The starting design is an antibody Fv modelled against a staphylococcal helix-turn-helix domain-containing protein, which it meets with CDR-H3 of the heavy chain (HC) and all three CDRs of the light chain (LC).

Target: MIERHKKLIKLFLSNPYTYLSANEIAEYLNVSNRTVRNDIKILNDKFENTIIKSAKSKGYVLNNQ

Starting design: VH: QVQLQQSGPDVVRPGVSVKISCKGSGYTFTDSYMHWVKQSHAKSLEWIGVIYPGDDDTKYNQKFKGKAAITVDKSSSTAYLELARLTSEDSAIYYCASGSVPSSFAYWGQGTSVTVSS VL: DIVLTQSPATLSVTPGDSVSLSCRASQTVGILFHWYQQKSHESPRLLIKYVFKLESGIPSRFSGSGSGTDFTLSINSVETEDFGMYFCQQRYGDQITFGAGTKLELK

Numbering is sequential along each chain, and residues without an HC or LC label belong to the target. HC residues 100 to 103 sit against helical Asn23 and Glu24. CDR-L1 and CDR-L2 cover Leu11, Leu20, Glu27 and Tyr28, while CDR-L3 hydrogen-bonds to loop residues Thr18 and Tyr19. All structures and outcomes here are predictions from a model, untested by experiment.

The first mutant, LC tyrosine 50 to lysine in CDR-L2, is far inferior to the starting design by the score. The tyrosine hydrogen-bonds to Glu27 and lies against it and Tyr28. Lysine might seem a natural partner for glutamate, but the model cannot place the mutant reliably, suggesting that charge is no replacement for the ring.

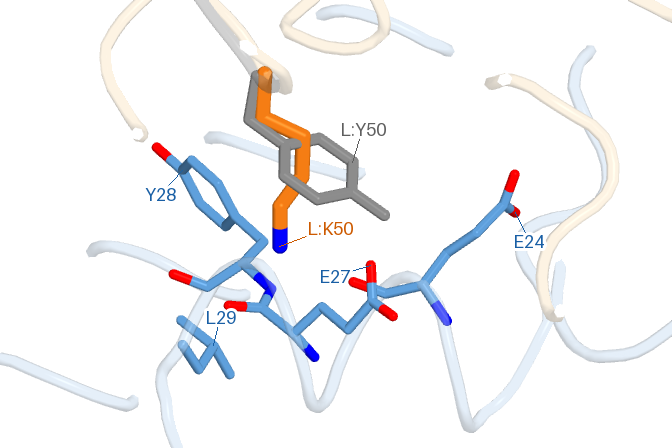
LC tyrosine 50 to lysine, overlaid on the earlier pose, with the old side chain gray, the new one orange and target Glu24, Glu27, Tyr28 and Leu29 blue. The close-ups each come from a single predicted structure, whose polar contacts are dashed; only those that persist from model to model count as bonds in the text.

Combining HC valine 101 to phenylalanine, HC proline 102 to threonine and LC tyrosine 92 to phenylalanine gives a far inferior mutant. Both HC residues ordinarily rest on Glu24, the valine also on Asn23, while LC Tyr92 grazes target residues 16 to 18. No dependable pose emerges; added bulk or a looser CDR-H3 could be responsible.

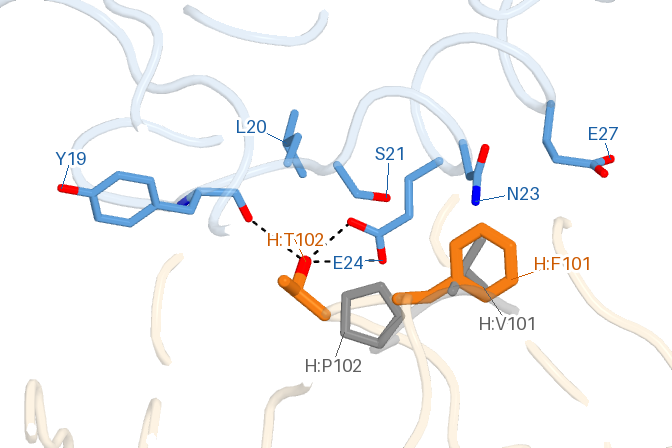
HC valine 101 to phenylalanine and proline 102 to threonine, near target Ser21, Asn23 and Glu24.

LC glycine 30 to valine, in CDR-L1, is far inferior by the score. The glycine only brushes Ser14 and Asn15, yet the mutant has no convincing placement. A branched side chain may lack room or distort the loop.

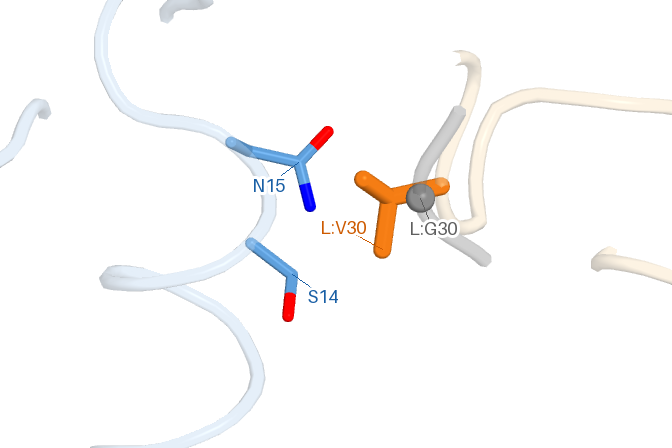
LC glycine 30 to valine, beside target Ser14 and Asn15.

With LC glycine 93 to lysine, in CDR-L3, the mutant is superior and becomes the running best. The backbone hydrogen bond to Thr18 survives, and the new side chain lies against Tyr17. Lysine's methylenes suit an aromatic surface, which plausibly explains the gain.

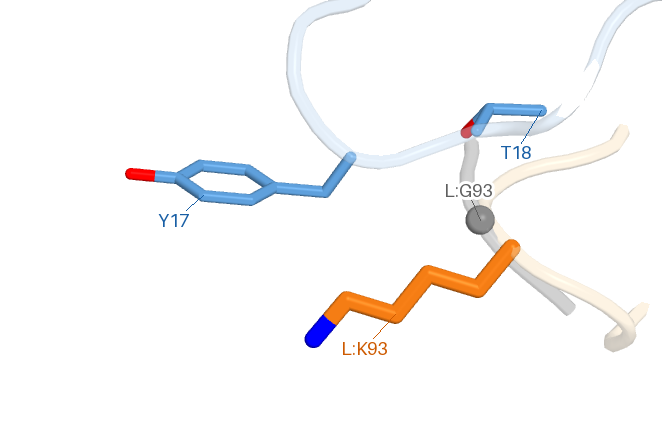
LC glycine 93 to lysine, beside target Tyr17 and Thr18.

Three LC substitutions, leucine 32 to glycine, tyrosine 50 to phenylalanine and lysine 53 to glycine, together prove far inferior. They remove the side chain covering Leu20 and Glu24, the hydroxyl bonded to Glu27, and a lysine that lies on Tyr28 and hydrogen-bonds to its backbone and to Asn30. The pose becomes uncertain, and the losses cannot be weighed separately.

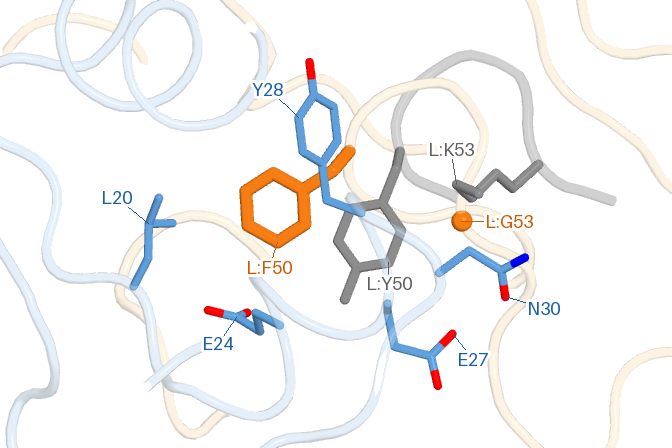
LC tyrosine 50 to phenylalanine and lysine 53 to glycine, near target Glu27, Tyr28 and Asn30.

HC valine 101 to threonine, in CDR-H3, comes out far inferior. Both residues sit against Asn23 and Glu24, so the contacts offer no explanation. Threonine has nearly the same shape, and perhaps its hydroxyl is costly to bury.

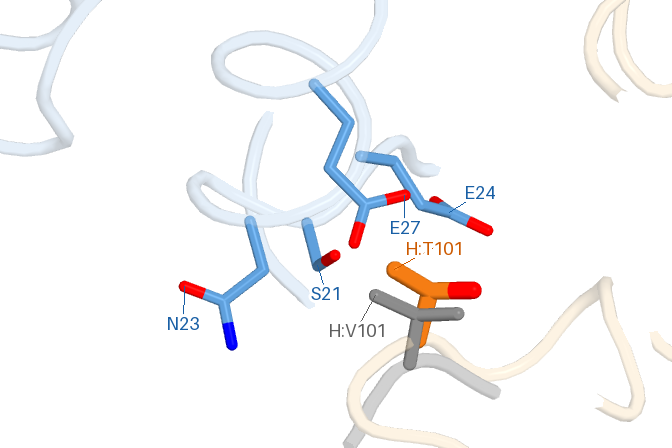
HC valine 101 to threonine, with target Ser21, Asn23, Glu24 and Glu27.

A mutant carrying HC glycine 54 to arginine, HC alanine 106 to glycine and LC lysine 93 to glycine is inferior by the score. Neither HC position engages the target consistently, before or after. The LC reversion keeps the Thr18 bond but surrenders Tyr17, which fits the lysine's earlier benefit, though the HC substitutions may contribute.

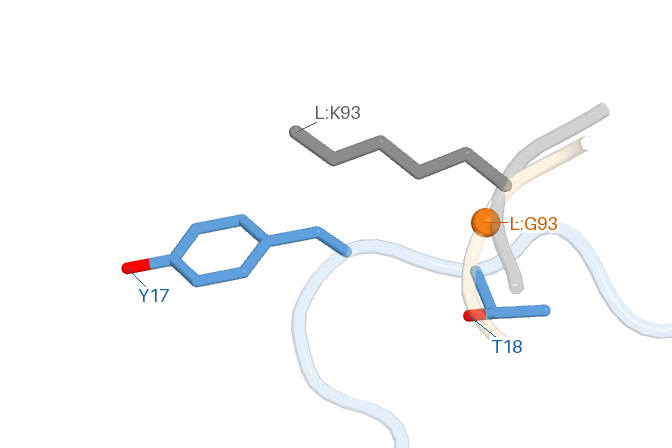
LC lysine 93 to glycine, beside target Tyr17 and Thr18.

The score rates LC tyrosine 92 to glutamine inferior. The tyrosine skims Tyr17 and Thr18, and glutamine only Thr18. Such faint contacts say little about the cause.

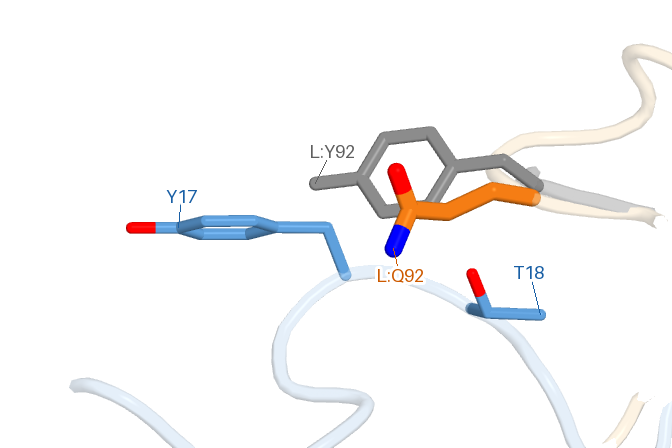
LC tyrosine 92 to glutamine, near target Tyr17 and Thr18.

Together, LC tyrosine 92 to histidine, aspartate 94 to glutamate and glutamine 95 to glycine are superior, and all three enter the running best. Histidine, like glutamine before it, grazes only Thr18. The longer glutamate just reaches Lys58 on a target strand, and position 95 still has no lasting contact. Charge attraction or altered loop flexibility might help, but no single substitution can be credited.

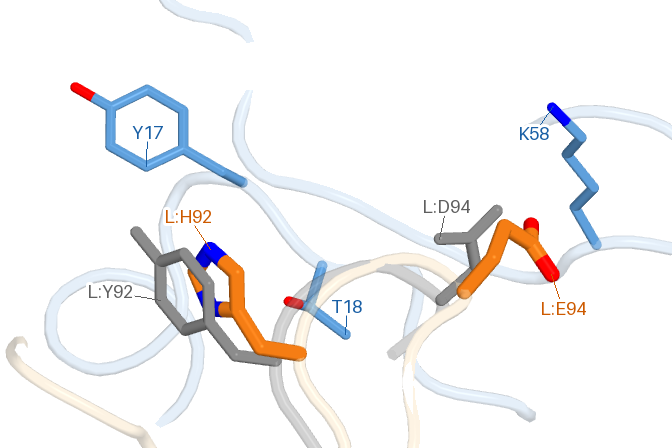
LC tyrosine 92 to histidine and aspartate 94 to glutamate, with target Tyr17, Thr18 and Lys58.

LC isoleucine 31 to methionine, in CDR-L1, is far inferior to the running best. Both side chains lie against Leu11 and Tyr28, but isoleucine's backbone hydrogen bond to Asn15 disappears. The longer, unbranched methionine may push the loop out of position.

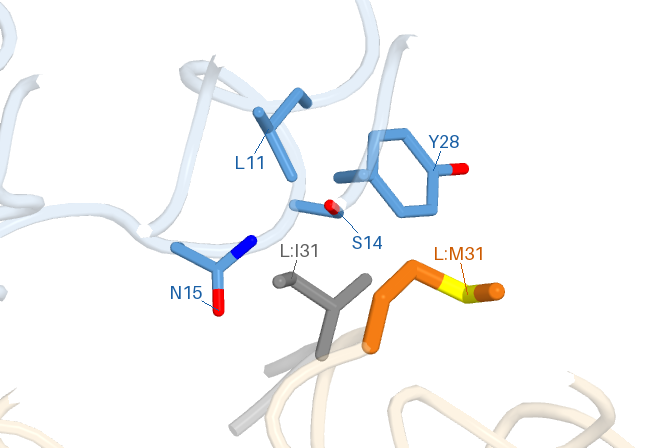
LC isoleucine 31 to methionine, among target Leu11, Ser14, Asn15 and Tyr28.

LC isoleucine 31 to alanine yields an inferior mutant. The Asn15 bond and Tyr28 contact remain, but Leu11 is out of reach, and neighbouring LC Leu32 loses Glu24. Isoleucine seems to be the right size to fill this hydrophobic patch while keeping the backbone bonded.

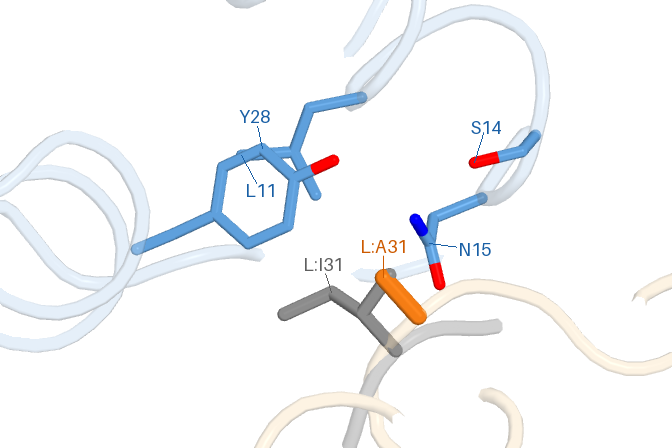
LC isoleucine 31 to alanine, among target Leu11, Ser14, Asn15 and Tyr28.

LC arginine 91 to lysine, in CDR-L3, is superior by the score and is carried forward. Arginine forms a salt bridge with Glu24 and a hydrogen bond to the Tyr19 backbone, whereas lysine merely brushes Thr18 and Tyr19. The contacts do not account for the gain; possibly the slimmer side chain fits more easily.

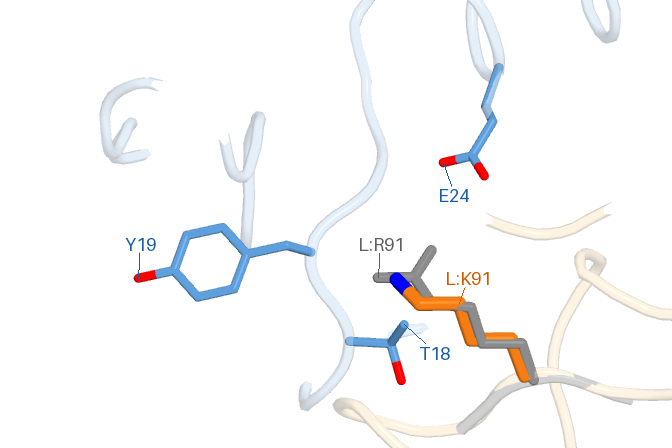
LC arginine 91 to lysine, with target Thr18, Tyr19 and Glu24.

The combination of LC glycine 30 to arginine, lysine 49 to isoleucine and lysine 93 to tyrosine is far inferior. It adds bulk beside Ser14 and Asn15, removes framework LC Lys49's salt bridge with Glu27, and replaces the side chain on Tyr17. The model finds no reliable pose. This echoes valine at LC position 30, but any of the three could be involved.

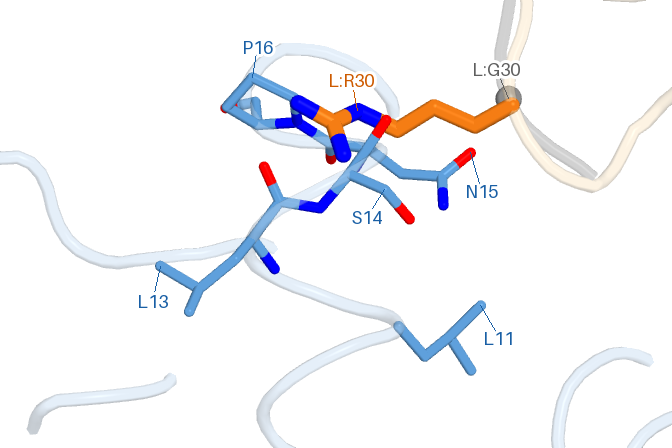
LC glycine 30 to arginine, overlaid on the earlier pose, near target Ser14, Asn15 and Pro16.

HC valine 101 to threonine, now made in the current running best, is inferior, though by less than before. Contact with Asn23 and Glu24 is again preserved. Seen in two backgrounds, the result suggests that this position prefers a nonpolar side chain despite its polar neighbours.

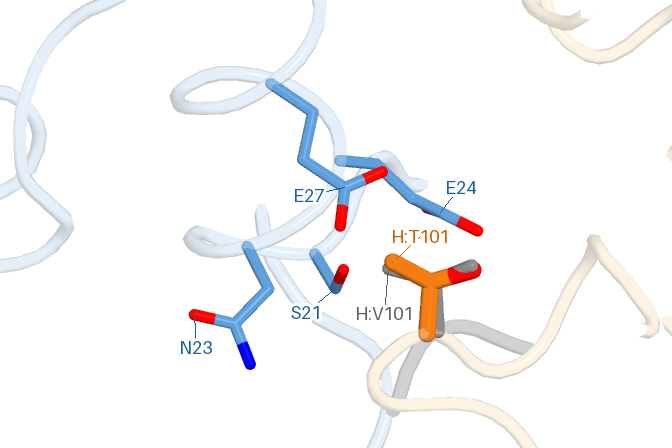
HC valine 101 to threonine, with target Ser21, Asn23, Glu24 and Glu27.

HC aspartate 57 to tyrosine, in CDR-H2, is about level with the running best and is not kept. The ring settles against Ser57, which aspartate only skims, and HC Tyr33 and HC Asp55 gain hydrogen bonds to that serine. These extra contacts bring no evident benefit.

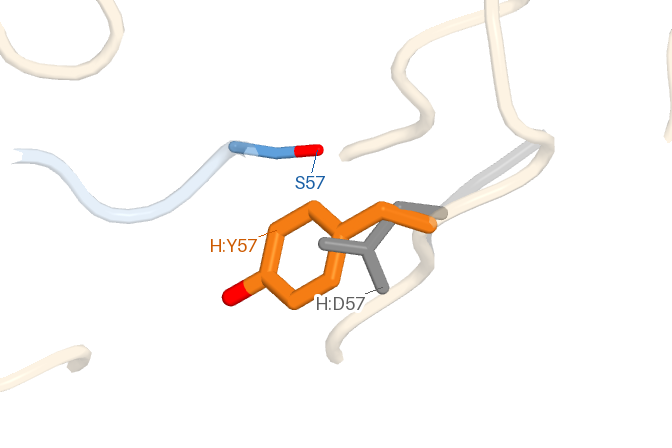
HC aspartate 57 to tyrosine, beside target Ser57.

HC threonine 58 to isoleucine leaves the score essentially unchanged, and the running best stands. Neither side chain engages the target consistently, which probably explains the indifference.

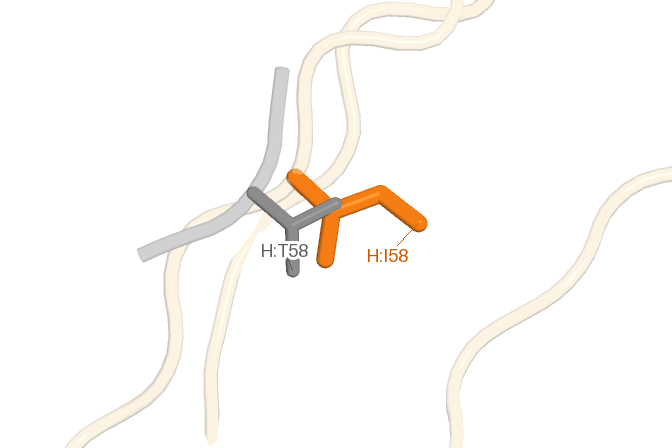
HC threonine 58 to isoleucine, with no target residue close enough to draw.

HC serine 100 to glutamine, LC leucine 32 to phenylalanine and LC tyrosine 50 to tryptophan make a far inferior mutant. The serine's backbone bonds to Asn23, the leucine covers Leu20 and Glu24, and the tyrosine spans Glu24, Glu27 and Tyr28. All three replacements are larger, and the mutant cannot be placed with confidence, perhaps because of crowding.

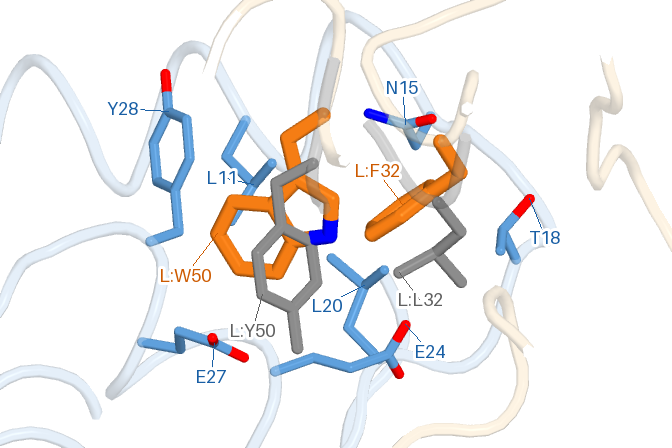
LC leucine 32 to phenylalanine and tyrosine 50 to tryptophan, near target Leu20, Glu24, Glu27 and Tyr28.

The best design overall keeps the original HC and carries LC Lys91, His92, Lys93, Glu94 and Gly95, all in CDR-L3. It is far superior to the start by the score, although confidence in its predicted interface is only moderate.

Final design: VH: QVQLQQSGPDVVRPGVSVKISCKGSGYTFTDSYMHWVKQSHAKSLEWIGVIYPGDDDTKYNQKFKGKAAITVDKSSSTAYLELARLTSEDSAIYYCASGSVPSSFAYWGQGTSVTVSS VL: DIVLTQSPATLSVTPGDSVSLSCRASQTVGILFHWYQQKSHESPRLLIKYVFKLESGIPSRFSGSGSGTDFTLSINSVETEDFGMYFCQQKHKEGITFGAGTKLELK

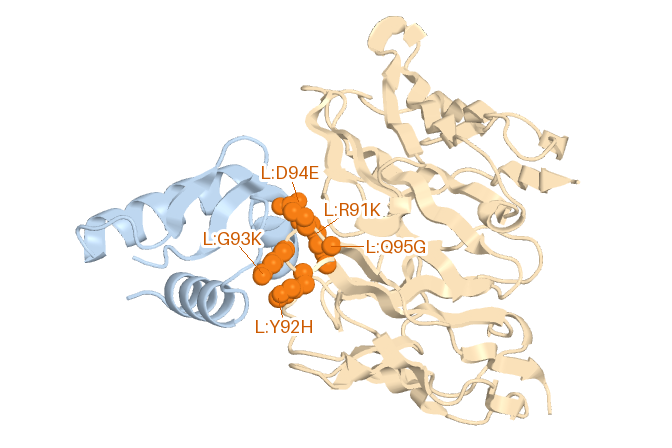
The whole final complex, with the target pale blue, the binder pale orange and side chains that differ from the start as orange spheres.

The predictions favor a binder that fits closely around Asn23, Glu24, Glu27 and Tyr28. On the HC side, that means nonpolar Val101, flanked by Pro102 and the hydrogen-bonding Ser100 and Ser103. On the LC side, they favor Tyr50 across Glu27 and Tyr28, Ile31 spanning Leu11 and Tyr28, and glycine at position 30. LC Leu32, Lys49 and Lys53 add packing, a salt bridge and hydrogen bonds, though they were changed only in combinations, and LC Phe52, never varied, lies on Tyr28.

The modelled gains come from CDR-L3, with a long side chain at LC 93 against Tyr17 and lysine in place of arginine at LC 91. The predictions argue against resizing LC Ile31, adding bulk at LC 30, trading LC Tyr50 for lysine or making HC 101 polar, and they do not reward extra contacts for their own sake.